The target was the Tat pathway signal protein from Hyphomicrobiales.

Target sequence: MAGKSGLASALAAAVMLSAPVMSANAAPEASVDIELNRLEQNGEACRMTFVTRNGLSADLESSGFEMVVFDAKGLVKMMTVFDFGALPAGKTVVRRFDLPDTGCESVSRILVNGAARCKGAGIEAADCAKALKTKNLTDAEFGS

Starting minibinder: NELLELARKGEDDEEAYQKYKKKARKAQKENPDGSFINKFYKELKEKYGSLALYFMLLYEDED

Folding the sequences together gives this model.
Amino acid sequence: MAGKSGLASALAAAVMLSAPVMSANAAPEASVDIELNRLEQNGEACRMTFVTRNGLSADLESSGFEMVVFDAKGLVKMMTVFDFGALPAGKTVVRRFDLPDTGCESVSRILVNGAARCKGAGIEAADCAKALKTKNLTDAEFGS
Amino acid sequence: NELLELARKGEDDEEAYQKYKKKARKAQKENPDGSFINKFYKELKEKYGSLALYFMLLYEDED
Repeated sequence: MAGKSGLASALAAAVMLSAPVMSANAAPEASVDIELNRLEQNGEACRMTFVTRNGLSADLESSGFEMVVFDAKGLVKMMTVFDFGALPAGKTVVRRFDLPDTGCESVSRILVNGAARCKGAGIEAADCAKALKTKNLTDAEFGS
Repeated sequence: NELLELARKGEDDEEAYQKYKKKARKAQKENPDGSFINKFYKELKEKYGSLALYFMLLYEDED
């Protein structure tokens, strides 16, 4: 315990790793951010505004997320792929969808059920779902 | 009609999917009052049933 050889013994402990703290593990995550920003009635459709950022390292040439829309009673009303199209790397884009035959007040929840499209150079099919992060600014539930 | 079938086939067929997108975008632009998607969805449900319905919803490319 008490080193009997005194203090000279292990300045080698200084080597414990002046290794750089690879805070790269804290670097900005490679994420696909989808924020449900607004629900607004547009005639007989519920207009859904998404603010989307492709935080992957490459352009998404094709993107699409399967969404499940629940009615006010919590029953599945619709399940369909929202085609977000091309999402340039690092860029934030706004995508608006008119959900047909839907009163916005009747939407209790929107579930991101998976990524049906996820294509780009060096992009694996699973990357969009793995990197998905959601945010919600509306009164409906939204997430994965 | 052809658009309905392309929407359905586009679930598993990339060529059909791209044709669906092109035609749907054109129809959307030709119907700027937003009525296209409501009419199209009604026709899809009538032909294929509501619970069997699976199509790709396109973002609105207006303004």

All structures and binding outcomes here were computed, and none was measured.

For the mutant carrying L58P and E60D, predicted binding strength grew greatly over the starting design, making it the baseline. In the binder's C-terminal loop, Leu58 had rested on target Asp83, whereas Pro58 lay against target Arg95 and Phe97. Binder Glu60 had sat near the like charge of target Asp98, while the shorter Asp60 formed a salt bridge with target Arg96. Trading repulsion for attraction plausibly helped, but the whole pose shifted, so neither replacement could claim the gain alone.

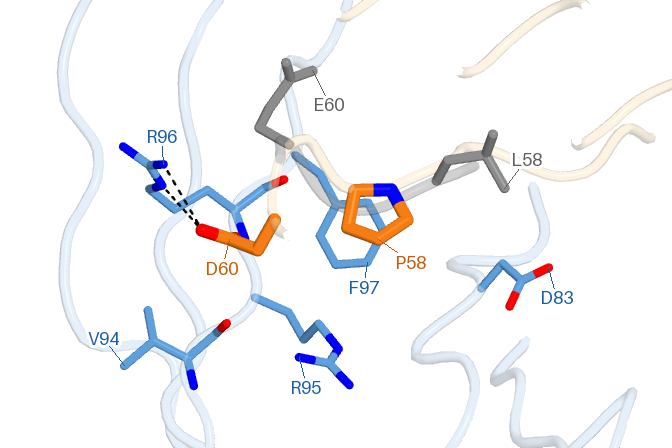
L58P and E60D near target Asp83, Arg95, Arg96 and Phe97, with the old binder laid onto the new pose, old side chains gray, new ones orange and target residues blue. Each close-up shows one of several predicted models, with close polar atoms joined by dashes; some don't hold up in repeat predictions, and the text doesn't count them.

The K45R mutant was built from that baseline. It was the stronger predicted binder and was carried forward. In the binder's third helix, Arg45 kept the salt bridge that lysine had made with target Asp101. Arginine's broad charged group may suit that carboxylate better, and binder Tyr54 and Met56 also settled against target Pro100.

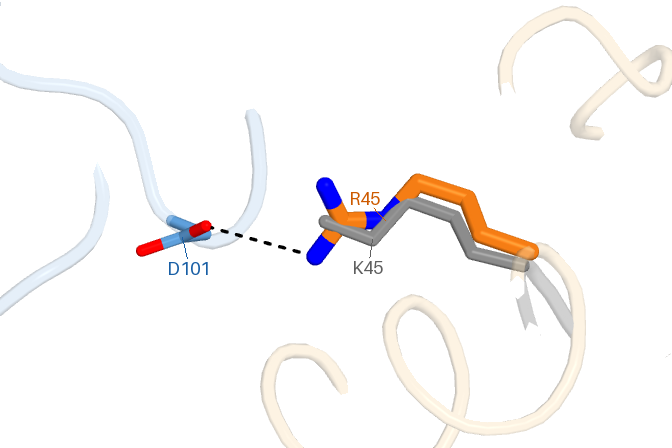
K45R beside target Asp101.

With G34A and Y54R included, the binder was expected to outbind the baseline, and both were kept. Binder Gly34, in a loop, had only grazed target Asn42, but alanine's methyl group packed against target Asp98. In the C-terminal loop, Arg54 gave up tyrosine's contact with target Pro100 and gained a salt bridge to target Glu66, while still hydrogen bonding to the backbone of target Met79 and Val81. Either new contact could have contributed.

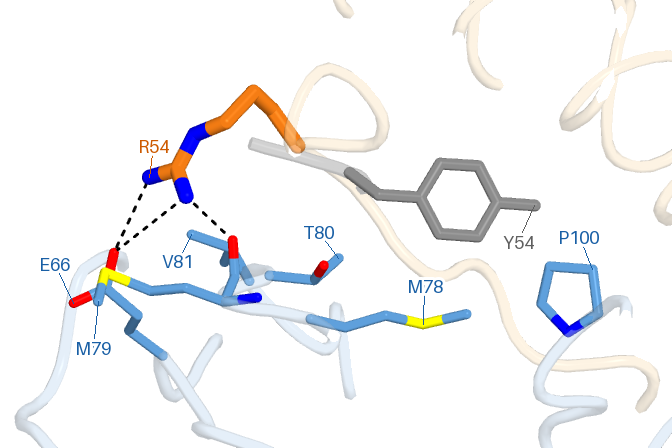
Y54R among target Glu66, Met79, Val81 and Pro100.

Relative to the baseline, R54M with L57A seemed in the model to strongly disfavor complex formation, and the pair was dropped. No reliable pose emerged. Methionine could not supply the charge that binder Arg54 had offered target Glu66. That was the likelier cause, since binder Leu57 had only brushed the target, although the replacements were not separated.

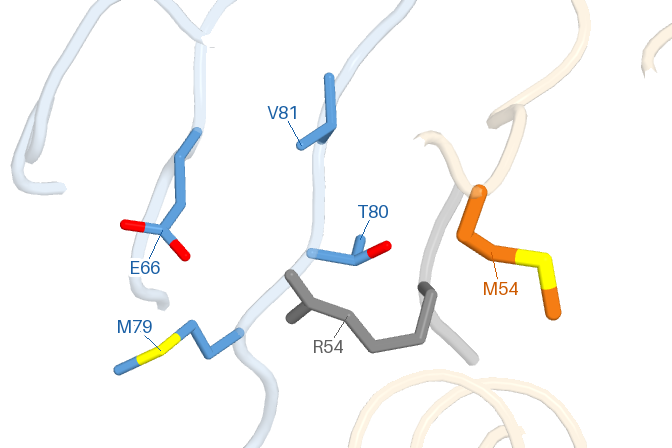
R54M near target Glu66, Met79, Thr80 and Val81.

Against the target, the S50P and M56A mutant performed better in the prediction and became the baseline. Binder loop position 50 scarcely reached target Lys77 as either residue. Binder Met56 had spread across target Thr80, Phe82 and Phe97 through Pro100. Ala56 kept only the Phe82 packing, along with its backbone hydrogen bonds to target Val81 and Asp83. The contacts did not readily explain the gain, though proline may have stiffened the loop.

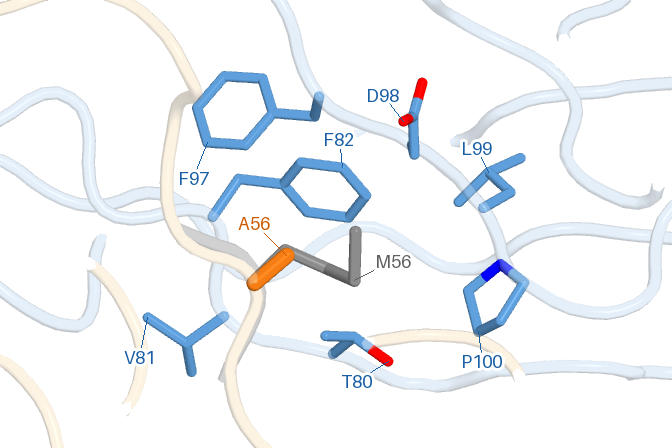
M56A near target Val81, Phe82, Phe97 and Pro100.

With A56E and E62D, the binder likely ranked far below the baseline and was discarded. It could not be placed with confidence. Glutamate put a charge where binder Ala56 had packed on target Phe82, probably a poor match for a nonpolar spot. Near the binder's tail, Asp62 retained the negative charge that Glu62 had held close to target Asp83.

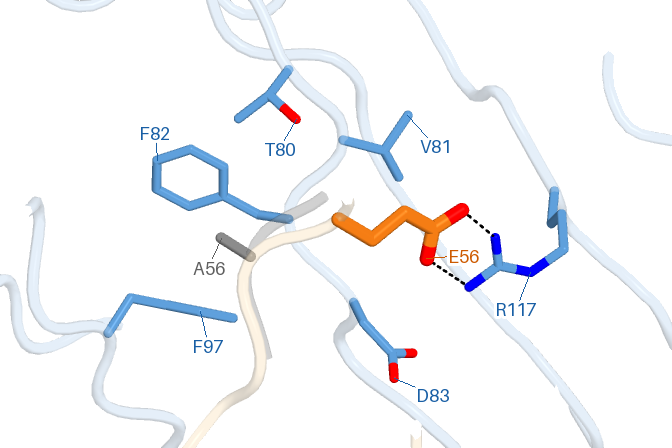
A56E near target Val81, Phe82, Asp83 and Phe97.

For the I37E and E62D mutant, computed binding strength shrank sharply, so the baseline stayed. Ile37, in the binder's third helix, had packed on target Pro100, but glutamate hardly reached it or target Asp98. Binder Asp62 made no lasting contact. Swapping a hydrophobic side chain for an acid beside an acidic target residue may have been the main cost.

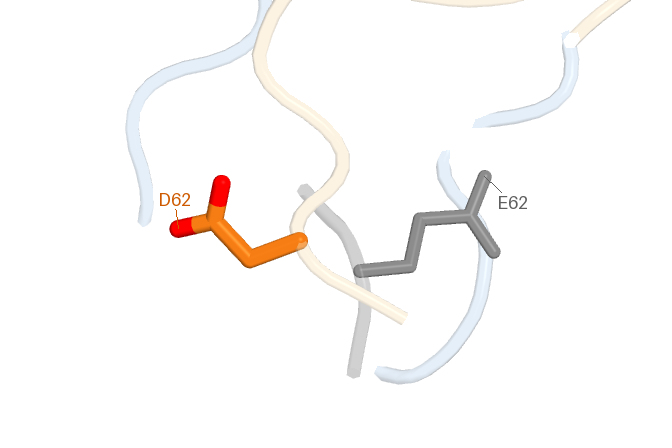
E62D, with the old binder laid onto the new pose and no target residue near enough to draw.

The N38H mutant, built from the same baseline, was predicted to be much the weaker binder and was set aside. Asn38, in the binder's third helix, had fitted against target Glu44 and Pro100 and hydrogen bonded to the backbone of target Asp101. Histidine only skimmed Pro100, and binder Ile37 and Tyr41 lost packing too. The ring apparently could not stand in for the compact amide.

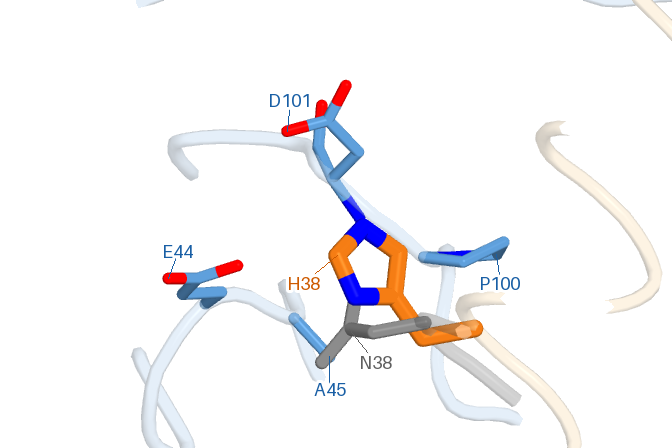
N38H near target Glu44, Pro100 and Asp101.

Carrying N38Y and P58Y, the binder was expected to underperform the baseline badly, and neither was kept. The model found no trustworthy pose. Tyrosine removed the binder amide that had bonded to target Asp101, consistent with the histidine result. A second large ring displaced binder Pro58 from its place on target Arg95 and Phe97, possibly adding to the loss.

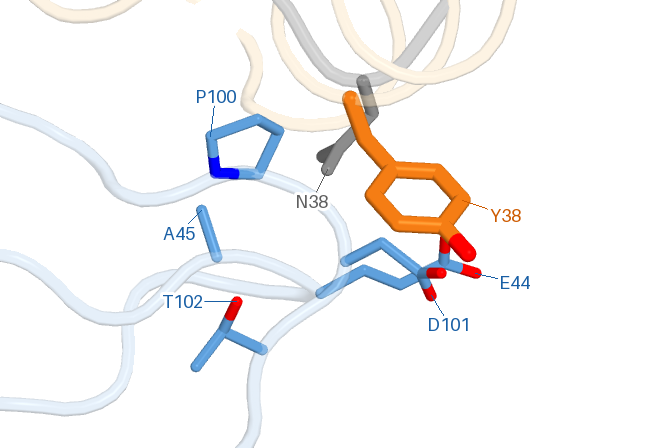
N38Y laid onto the earlier design's pose, near target Glu44, Pro100 and Asp101.

R54G with P58W appeared to weigh heavily against modelled complex formation, leaving the baseline unchanged. Binder Trp58 covered more of the target than proline had, adding Asp83, Phe84 and Gly85 to Arg95 and Phe97. However, binder Gly54 kept only backbone bonds, losing the salt bridge to target Glu66, and binder Arg45 lost its bridge to target Asp101. Broader packing evidently did not compensate.

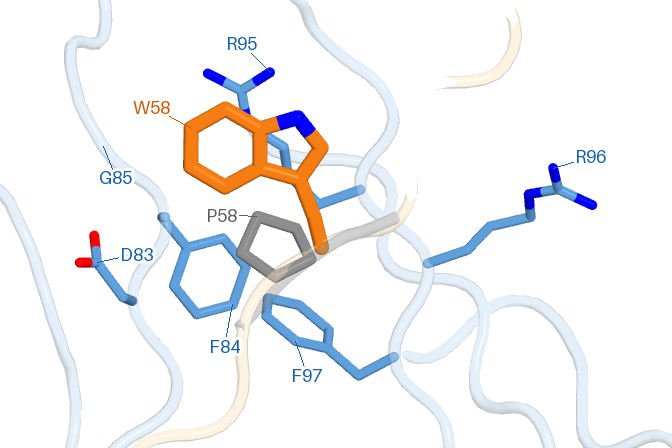
P58W against target Asp83, Phe84, Gly85, Arg95 and Phe97.

The N38M mutant performed far worse than the baseline in the prediction and was rejected. It yielded no dependable pose. Methionine is flexible, but it lacks the amide through which binder Asn38 could bond to the backbone of target Asp101. With histidine and tyrosine, this suggested that the site needed a small polar side chain.

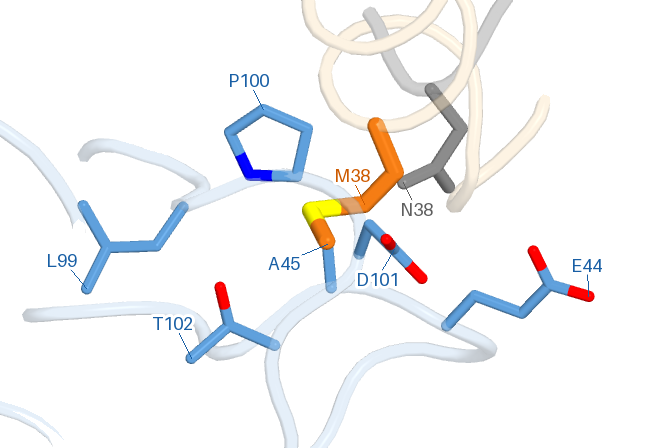
N38M laid onto the earlier design's pose, near target Glu44, Pro100 and Asp101.

With I37V and A56P, the binder likely ranked far beneath the baseline and went no further. Binder Val37 still packed on target Pro100. Binder Pro56 leaned on target Val81 but lost alanine's backbone hydrogen bonds to Val81 and Asp83 and its contact with Phe82. Proline has no backbone NH to donate, so broken pairing with this target strand was the more plausible cause.

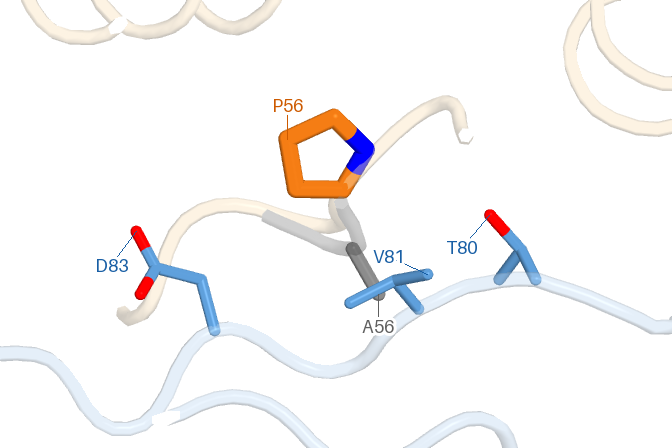
A56P near target Thr80, Val81 and Asp83, with the old binder laid onto the new pose.

For the E14S and E62D mutant, predicted binding strength fell steeply, and the baseline held. Its pose was unresolved. Glu14, in the binder's second helix, had formed a salt bridge with target Arg117, which short, neutral serine could not reproduce. E62D had now appeared in three poor mutants, always with a partner, so its own effect remained unknown.

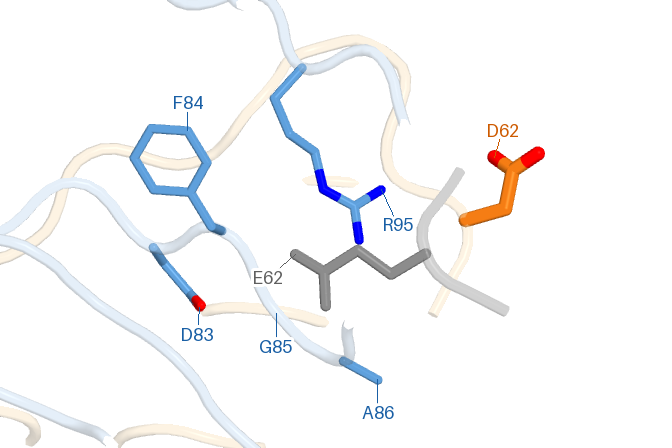
E62D near target Asp83, Phe84 and Arg95.

The mutant with K21M and A56E was made from the baseline. It was by far the weaker predicted binder, had no credible pose and was not retained. Methionine removed the charge through which Lys21, in the binder's second helix, had paired with target Asp83. Glutamate again took the binder position facing target Phe82. Either could have been responsible.

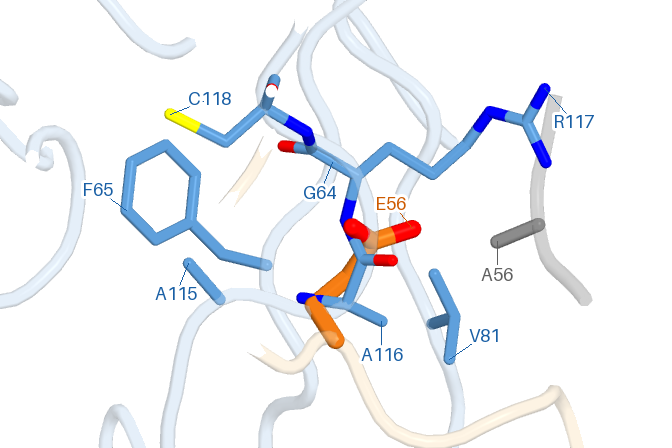
A56E laid onto the earlier design's pose, near target Phe65, Val81 and Arg117.

With Y17R and R45Y in place, the binder was expected to trail the baseline widely, and both were abandoned. No convincing pose was found. Tyr17, in the binder's second helix, had hydrogen bonded to target Asp83 and packed on target Arg117, which might repel an incoming arginine. Tyrosine at binder position 45 also forfeited the salt bridge to target Asp101.

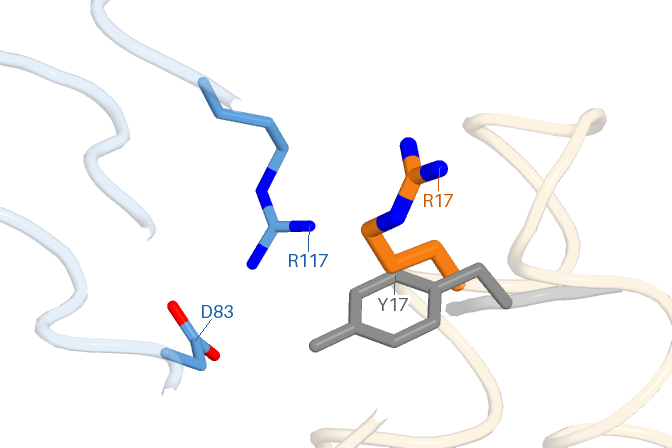
Y17R beside target Asp83 and Arg117.

Relative to the baseline, D33E with R54M seemed to greatly hinder computed complex formation, and the mutant was dropped. Binder loop residue 33 went from grazing target Asn42 to having no stable contact. Binder Met54 made backbone bonds to target Met79 and Val81 and packed on Thr80 and Pro100, but offered Glu66 no charge. Every mutant that removed Arg54 had fared poorly, pointing to that salt bridge, though none changed it alone.

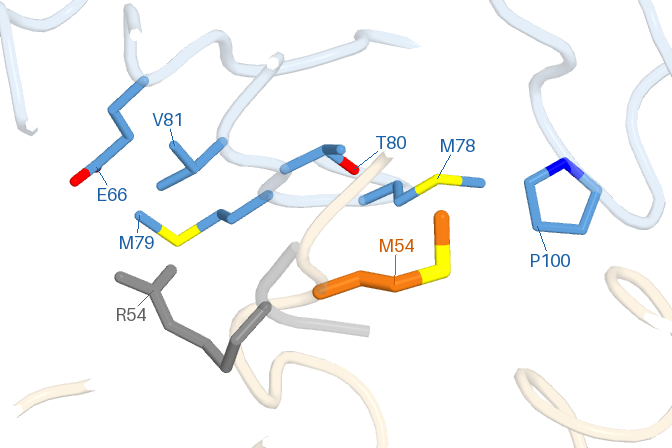
R54M among target Glu66, Met79, Thr80, Val81 and Pro100.

Against the target, the Y41F mutant was predicted to perform much worse than the baseline, so tyrosine stayed. In the binder's third helix, Tyr41 had packed on target Met78, Pro100 and Asp101, while phenylalanine retained only Pro100. The sole chemical difference was a hydroxyl, which may have helped seat the ring at this partly polar site.

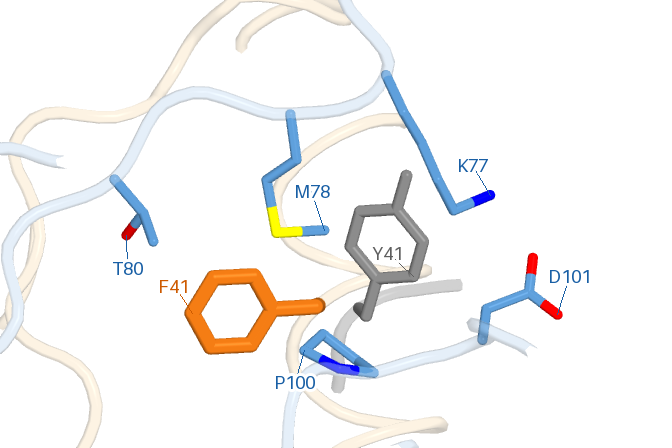
Y41F near target Met78, Pro100 and Asp101.

With D33S and F55E, the binder likely ranked far under the baseline, and neither was adopted. Its placement was uncertain. Binder Asp33 had only just reached target Asn42, and binder Phe55 had lightly touched target Thr80 and Val81, so the contacts did not explain the loss. These loop residues may have supported the binder's own shape.

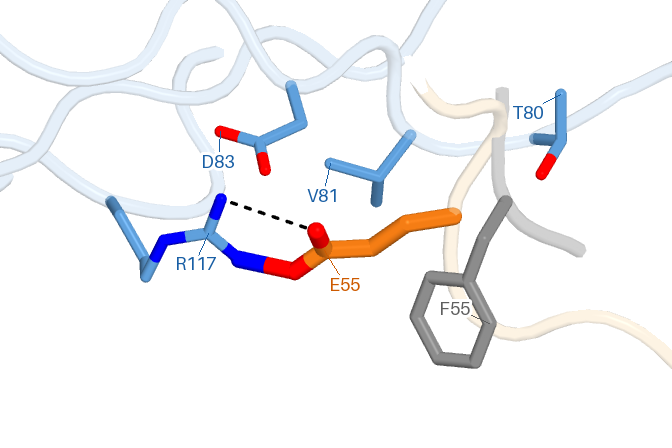
F55E near target Thr80, Val81, Asp83 and Arg117.

The best design combined G34A, K45R, S50P, Y54R, M56A, L58P and E60D. It was predicted to bind far better than the start, with a confidently modelled interface.

Final sequence: NELLELARKGEDDEEAYQKYKKKARKAQKENPDASFINKFYKELREKYGPLALRFALPYDDED

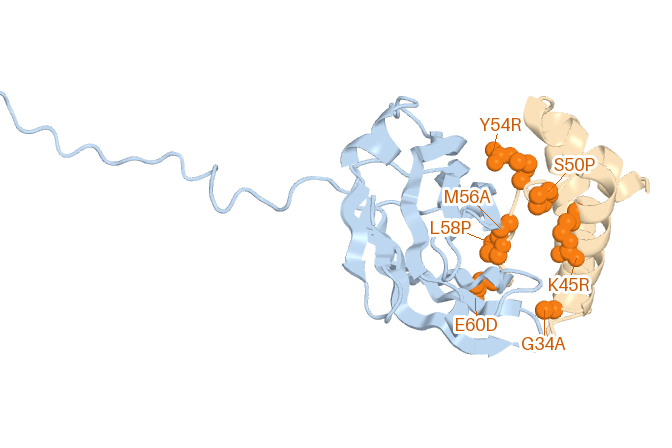
The final complex, with the target pale blue, the binder pale orange and side chains that differ from the start as orange spheres.

The predictions favored a binder whose C-terminal loop paired with the target's strands at Met79 to Asp83 and at Arg96. That loop did best with Arg54 facing target Glu66, a small Ala56 with a free backbone NH beside target Phe82, a compact Pro58 on target Arg95 and Phe97, and Asp60 facing target Arg96. Around target Pro100 and Asp101, the binder's third helix called for hydrophobic Ile37, small polar Asn38, hydroxyl-bearing Tyr41 and positive Arg45. In its second helix, Glu14, Tyr17 and Lys21 complemented target Arg117 and Asp83.

The clearest things to avoid were larger side chains at binder position 38 and loss of the Tyr41 hydroxyl. Paired replacements also argued, less directly, against removing salt bridges, acids at binder positions 37, 55 or 56, proline at 56 and large rings at 58.